# Fitting a nanobody to a phage tail assembly chaperone

A surface that mixes greasy and polar chemistry is awkward to bind. Hydrophobic side chains gain from being covered, while charges and backbone amides give up their water only at a price, which a binder has to repay with well-placed partners. This site on a phage tail assembly chaperone from Castellaniella posed that problem, with helices bearing alanine, valine and leucine alongside charged residues and polar loops.

The target sequence, which may be one domain of the protein, was: MAIKLEPNPTFRATVTIQPPGDGKPFDIDCEFRHKTTEQRDEFAKSTKNDLDAVREILVGWKDDAVPYSDDVLATLIGNYPSAAVAFVGTYLRELMGARRGN

The starting nanobody (VHH) was: QVQLQESGGGLVQAGGSLRLSCAASGRTSGIKLVGWFRQAPGKEREFVAAIGWNVNYSNYADSVKGRFTISRDNAKNTVYLQMNSLKPEDTAVYYCAAYVVTSSGSFSFYWGQGTQVTVSS

Here is the predicted structure of the unmutated complex.
């Protein structure tokens, strides 16, 4: 008997959200899904709506005042034009960037 | 449908500079983020830098921070990567890619064909 349990590993990264105008940026301590090489290639090539794309990479975040939920994420993306960009950009930097050694 | 065309690659000596351009055409109204990625032979594609199209956002890989600067000219639908203090390990094909969201909330990630950068020692 072989039961394959394949929980997606995660990693943490800080996402900085720039409010509209001259507002002070704020940070969100996020947990993201680690993707295998094949999954990264598929994500980098795939078409998804913006909420589903962020949901595919974001597990959640740590914030005492505003706990994570799907509805809160949708509200944040709707209220902050930079939010989806910041989540996706941070994810790409962390997963496809500084972690690659020679 | 968004088309991306990179240009500005070439051969340069270590310590030199190059400026890459990524020109976007087609349905560019939904562009949210443009990024630069690179791939050296035998290696996986890696993130270099990204810039927000209509929002104040930029981000760099640690290996290029302080040496590379990403910028944009939205009137020309073009993103630039200024590469200074180039090193042989920067040798790669550089690709731009665009994250595009439509008014209906659809999301697409489009890639250019790449431009070769070769840094000699």
């Amino acid at each position: 008997m072989a039961i394959k349990l394949e929980p997606n590993p995660t990693f943490r990264a800080t996402v900085t959200i720039q409010p509209p105008g001259d507002g002070k940026p704020f940070d969100i301590d996020c947990e993201f899904r680690h993707k295998t090489t094949e999954q990264r290639d598929e994500f980098a090539k795939s078409t998804k709506n913006d909420l589903d794309a962020v949901r595919e990479i974001l597990v959640g975040w740590k914030d005492d005042a505003v706990p994570y939920s799907d509805d809160v994420l949708a509200t944040l993306i709707g209220n902050y034009p930079s939010a989806a960009v910041a989540f996706v950009g941070t994810y790409l930097r962390e997963l496809m960037g500084a972690r690659r050694g020679n | 449908q968004v088309q991306l065309q990179e240009s500005g690659g070439g051969l340069v000596q270590a310590g030199g500079s190059l400026r890459l351009s990524c020109a976007a055409s087609g349905r560019t109204s939904g562009i949210k983020l443009v990024g630069w990625f690179r791939q050296a032979p035998g290696k996986e594609r890696e993130f270099v830098a990204a810039i927000g199209w209509n929002v104040n956002y930029s981000n760099y890989a640690d290996s290029v921070k302080g040496r590379f600067t990403i910028s944009r000219d939205n009137a020309k639908n073009t993103v630039y990567l200024q590469m200074n203090s180039l090193k042989p390990e920067d040798t790669a094909v550089y690709y731009c890619a665009a994250y595009v969201v439509t008014s209906s909330g659809s999301f697409s990630f489009y890639w250019g064909q790449g431009t070769q950068v070769t840094v000699s020692s």

Every structure and binding effect here was computed, so however plausible, none is a measurement. Residues are numbered sequentially along each chain, without an antibody numbering scheme. Each mutation was made in the nanobody and judged against the reference, meaning the best design up to that point.

## The CDR loops and the target surface

Leu33→Pro, in CDR1, was expected to give a weaker binder. Neither this mutant nor the starting design settled into a trustworthy binding position, so contacts could not explain the result. Proline removes a backbone NH and restricts the chain, which may have suited the loop poorly.

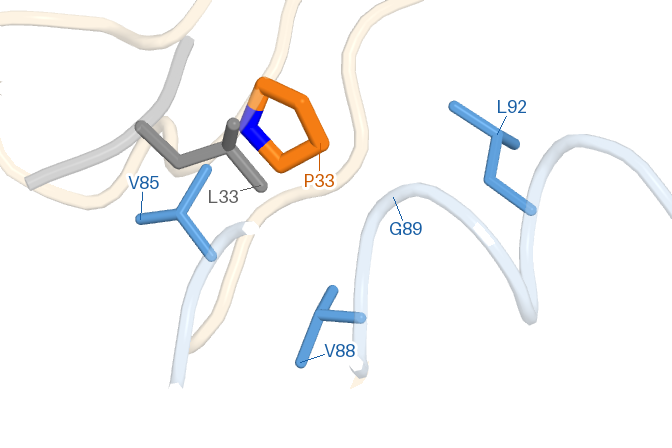
Leu33→Pro with target Val85, Val88, Gly89 and Leu92, showing the old side chain in gray, the new one in orange and the target's residues in blue. In every panel, a dashed line is a polar contact in that particular model; a bond that most other predictions lack is treated as absent in the text.

Ser106→Glu, in CDR3, left the expected binding about the same. It replaced a small hydroxyl side chain with a longer, negatively charged one, but the placement of the nanobody stayed too uncertain to assign partners to either.

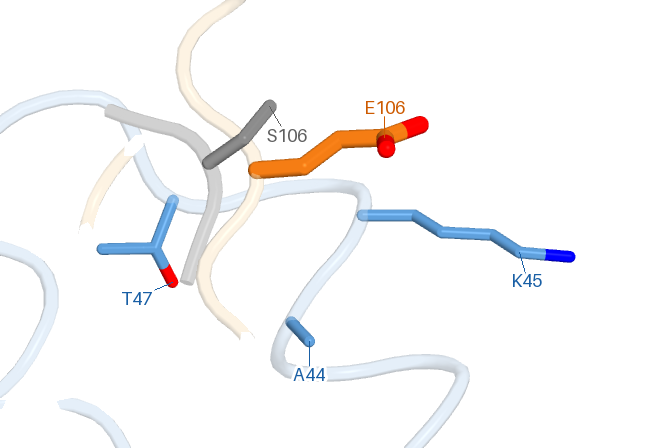
Ser106→Glu with target Ala44, Lys45 and Thr47, the old binder laid onto the new pose.

The CDR2 mutant Gly52→Leu was expected to be a weaker binder. Again there was no reliable complex to inspect. Glycine fits tight spaces and unusual backbone angles, and leucine may have been too bulky or too restrictive.

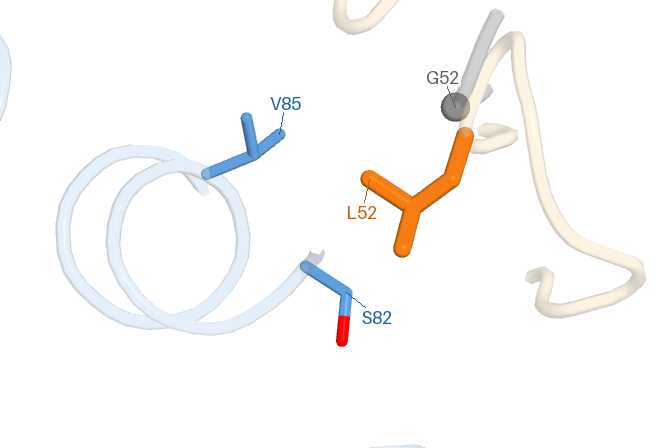
Gly52→Leu with target Ser82 and Val85.

Asn56→His, also in CDR2, made little difference to the prediction. Both side chains are polar and can donate or accept hydrogen bonds, and neither gave a well-defined docking.

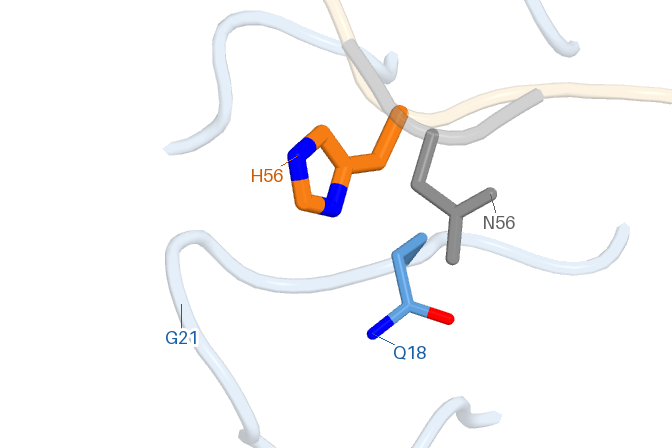
Asn56→His with target Gln18 and Gly21.

With Ser106→Thr, the nanobody was expected to be a comparable binder. Where the serine had no dependable placement, the threonine grazed the target's loop at Ser46, Thr47 and Lys48. Such light contact apparently added little.

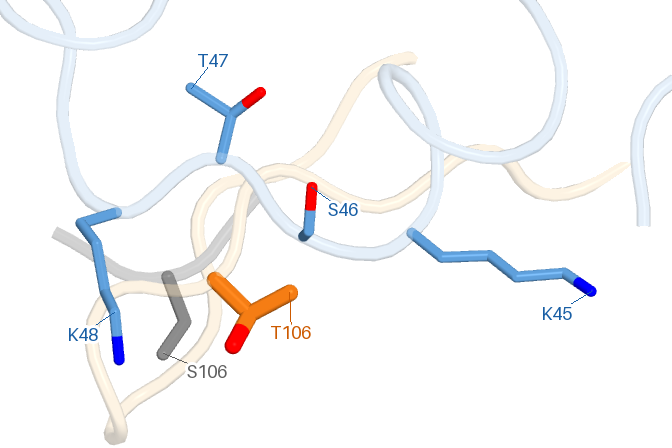
Ser106→Thr with target Lys45, Ser46, Thr47 and Lys48, the old binder laid onto the new pose.

A weaker binder was expected from Asn59→His in CDR2. The complex was uncertain both before and after the amide became a ring, leaving the cause unclear. The starting design remained the reference.

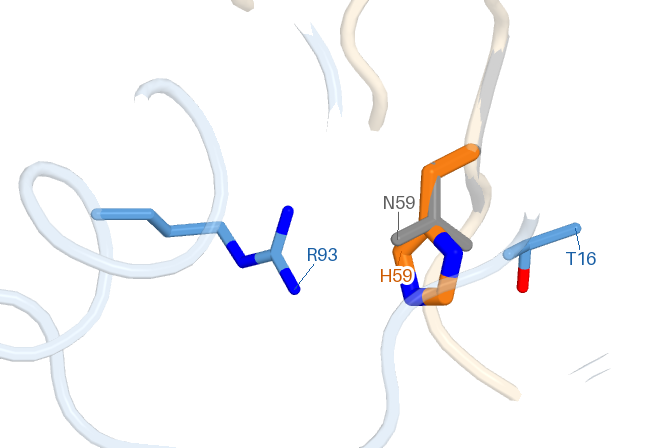
Asn59→His with target Thr16 and Arg93, the old binder laid onto the new pose.

## CDR3 and CDR1 near target Val85

Tyr99→Trp, in CDR3, was expected to make a stronger binder and became the reference. The nanobody now took up a defined position, with the tryptophan resting against target Val85 and Val88. These valines lie one helical turn apart, and the broad indole ring probably covered their shared hydrophobic surface better than tyrosine could.

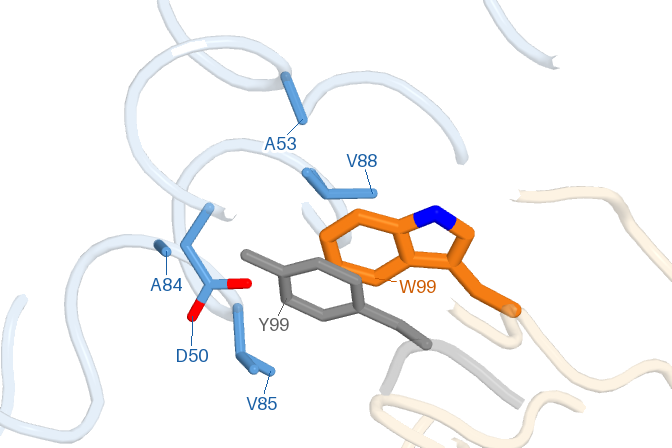
Tyr99→Trp with target Asp50, Ala53, Ala84, Val85 and Val88.

For Lys32→Leu in CDR1, the expectation was an equivalent binder, so lysine stayed. The lysine had formed a salt bridge with target Asp50, whereas leucine only brushed target Val85. The nanobody also shifted: its Trp99 reached target Ala84, its Ser106 met target Thr47, and its Phe107 made a backbone-to-backbone hydrogen bond with target Lys48. These gains may have offset the lost charge pair.

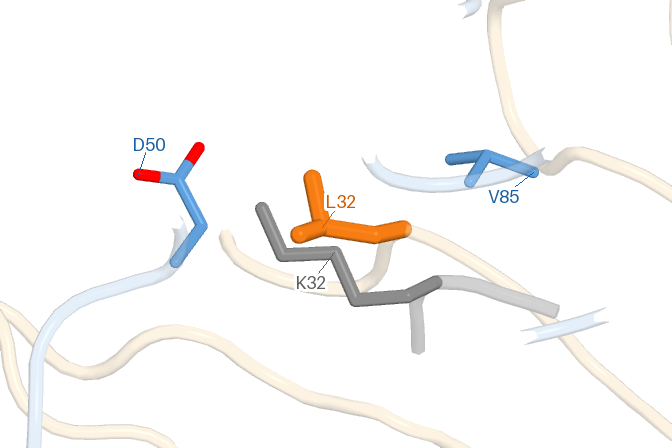
Lys32→Leu with target Asp50 and Val85.

## CDR2 along the target helix

The Tyr57→Asp mutant was expected to be a weaker binder. Tyrosine had lain across target Val85, Ala86 and Gly89 and hydrogen-bonded to the backbone of target Thr90. With aspartate, the complex was no longer reliably defined. Alanine and glycine leave a low, flat stretch of helix that suits a ring, and a short carboxylate probably could not cover it.

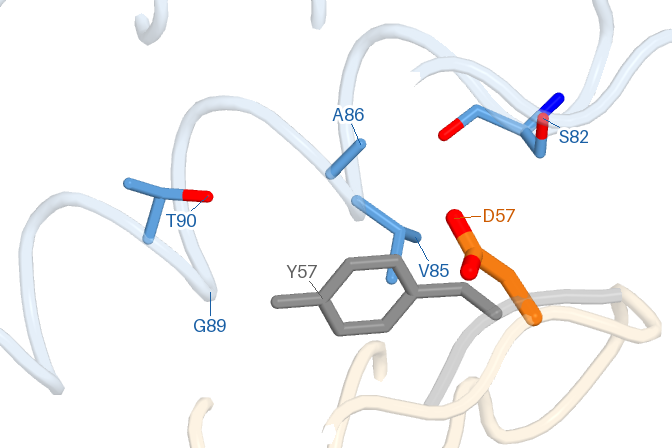
Tyr57→Asp with target Ser82, Val85, Ala86, Gly89 and Thr90.

Val55→Arg was expected to weaken binding too. The valine had nestled against target Pro81, Ser82 and Val85 at the start of the helix, and arginine left the docking uncertain. A long, charged side chain was probably a poor fit for this compact, largely nonpolar spot.

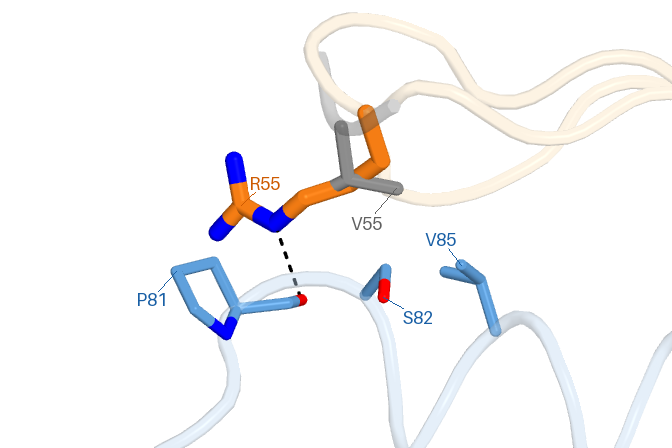
Val55→Arg with target Pro81, Ser82 and Val85.

## CDR3 beside target Ala44 and the following loop

Phe109→Leu was expected to give a binder of similar strength and was not kept. Phenylalanine had leaned on target Leu92, while leucine made only slight contact with target Ala44. The contacts did not explain why this cost so little, although leucine did retain much of the hydrophobic bulk.

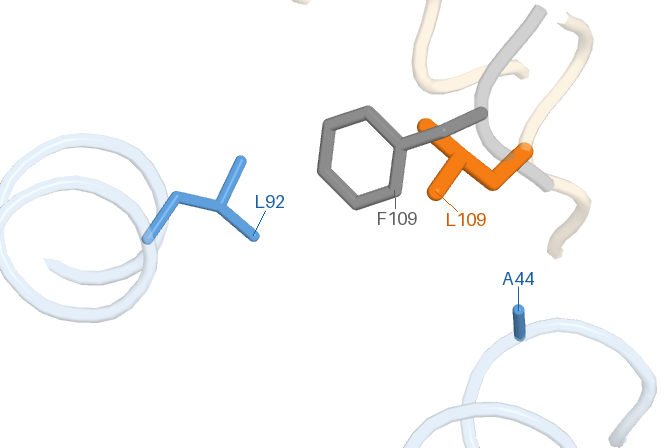
Phe109→Leu with target Ala44 and Leu92.

Ser108→Thr produced what was expected to be a stronger binder, and it joined Trp99 in the reference. Serine had hardly reached target Ala44, but threonine hydrogen-bonded to the backbone of target Ala44 and Lys45. Its neighbors gained as well: nanobody Phe107 packed against target Asn49 and Asp50, and nanobody Phe109 formed a backbone-to-backbone hydrogen bond with target Ala44. Threonine's branching favors an extended chain, which may have lined up this segment with the exposed backbone at the helix end.

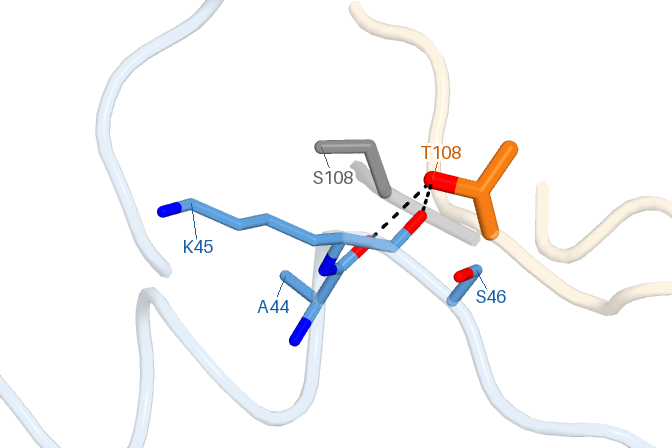
Ser108→Thr with target Ala44, Lys45 and Ser46.

Next door, Phe107→Thr was also expected to yield a stronger binder and was carried forward. Phenylalanine had made backbone-to-backbone hydrogen bonds with target Ser46 and Thr47. Threonine kept the one to Thr47, added another hydrogen bond to that residue, and still packed against target Asn49 and Asp50. Elsewhere, nanobody Lys32 came to rest on target Asp50 and Val85, and nanobody Asn59 hydrogen-bonded to target Arg93. This polar loop seemed better served by a small hydroxyl side chain than by a greasy ring.

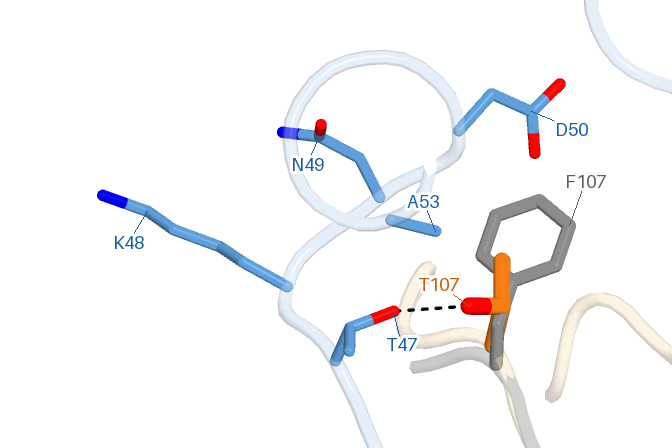
Phe107→Thr with target Thr47, Lys48, Asn49, Asp50 and Ala53.

## The CDRs around the helical face

Tyr57→Gln was expected to be a weaker binder than the reference. Glutamine still touched target Val85 and Ala86 and added Ser82, but it gave up target Gly89 and Thr90, hydrogen-bonding instead to the backbone of target Thr16 and Gln18. Nanobody Asn59 traded its bond to target Arg93 for one to the Gly89 backbone. Nanobody Asn56 lost contact with target Gln18, as did Trp99 with target Val85. Since a neutral replacement also fell short, aspartate's charge was probably not the whole problem, and the ring itself appeared to matter.

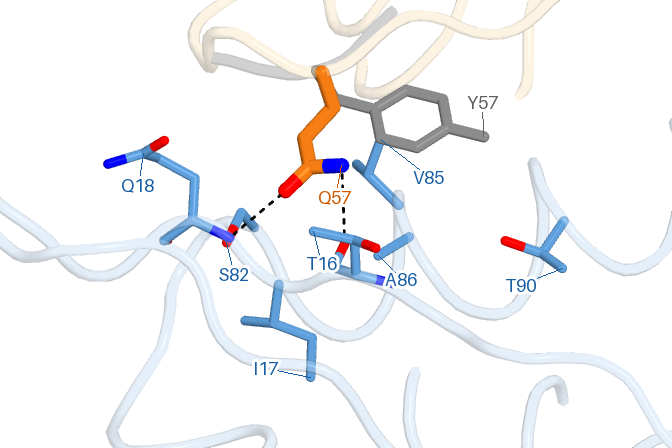
Tyr57→Gln with target Thr16, Ile17, Gln18, Ser82, Val85, Ala86 and Thr90.

Trimming CDR3 with Phe109→Ala was expected to leave a weaker binder. In this reference, phenylalanine spanned two helices by touching target Phe43, Ala44 and Leu92. Alanine kept the packing and backbone hydrogen bond with Ala44 but lost the other two partners. Leucine's earlier tolerance suggested a need for hydrophobic bulk more than aromaticity, though it had been tried on a different reference.

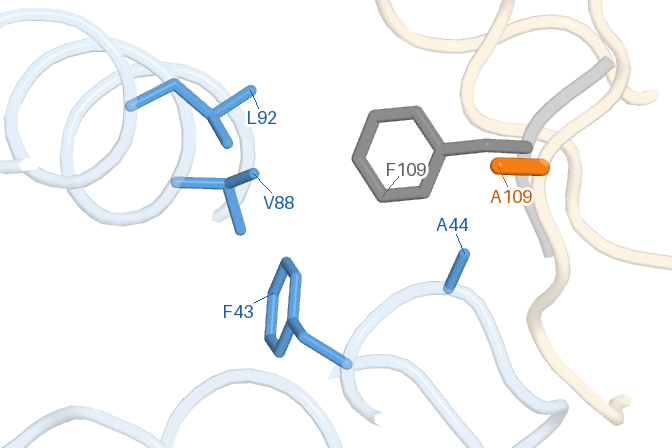
Phe109→Ala with target Phe43, Ala44, Val88 and Leu92.

Lys32→Leu, now made with both CDR3 threonines present, was expected to give a stronger binder and became the reference. Lysine's salt bridge to target Asp50 disappeared, along with its packing on Asp50 and Val85, and leucine again just skimmed Val85. Nanobody Trp99 also lost target Val85. Meanwhile, nanobody Ser106 settled against target Thr47, and nanobody Thr107 exchanged its hydrogen bonds with Thr47 for bonds to the backbone of target Lys48. Both tests of this mutation brought CDR3 to Lys48, so the benefit was probably indirect, with threonine at 107 perhaps using that arrangement better than phenylalanine had.

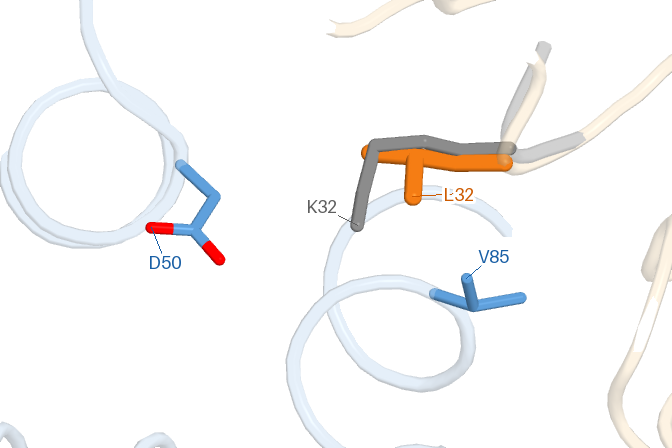
Lys32→Leu with target Asp50 and Val85.

## The assembled interface

The best design combined Lys32→Leu, Tyr99→Trp, Phe107→Thr and Ser108→Thr. It was expected to be a far stronger binder than the start, although confidence in its modelled interface was only moderate.

Its sequence was: QVQLQESGGGLVQAGGSLRLSCAASGRTSGILLVGWFRQAPGKEREFVAAIGWNVNYSNYADSVKGRFTISRDNAKNTVYLQMNSLKPEDTAVYYCAAWVVTSSGSTTFYWGQGTQVTVSS

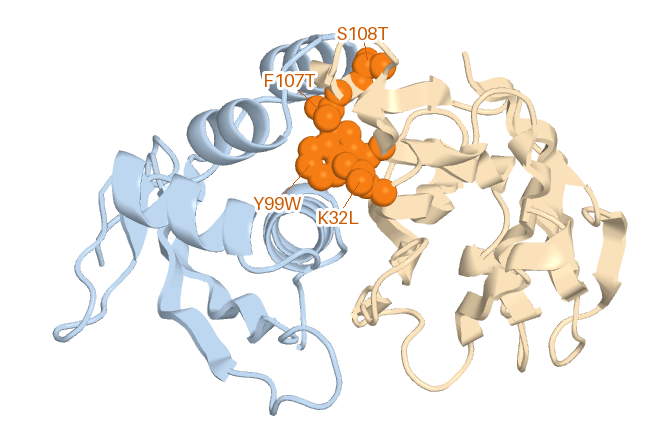
The whole final complex, with the target in pale blue, the binder in pale orange and the side chains that differ from the start as orange spheres.

The framework took part too, though it was never mutated. Nanobody Phe47 covered target Leu92, Arg93 and Met96, and nanobody Phe37 also touched Met96. Nanobody Glu44 and Asp62 formed salt bridges with target Arg40 and Arg93, respectively.

## What this target wants from a binder

The predictions favored hydrophobic cover along the target helix. That meant tryptophan at nanobody position 99, finally against target Asp50, Ala84 and Val88, and tyrosine at 57, across target Val85, Ala86 and Gly89. It also meant a compact valine at 55 and a sizable nonpolar side chain at 109, near target Ala44 and Leu92.

Along target residues 44 to 50, they favored backbone hydrogen bonding, with threonines at nanobody positions 107 and 108, although Thr108 was not among the final model's main contacts. With those threonines in place, leucine at 32 was preferred to a salt-bridging lysine.

The changes to avoid, by the same predictions, were arginine at 55, aspartate or glutamine at 57, and alanine at 109. Proline at 33, leucine at 52 and histidine at 59 were also disfavored, but were tried only before the nanobody had a defined place on the target.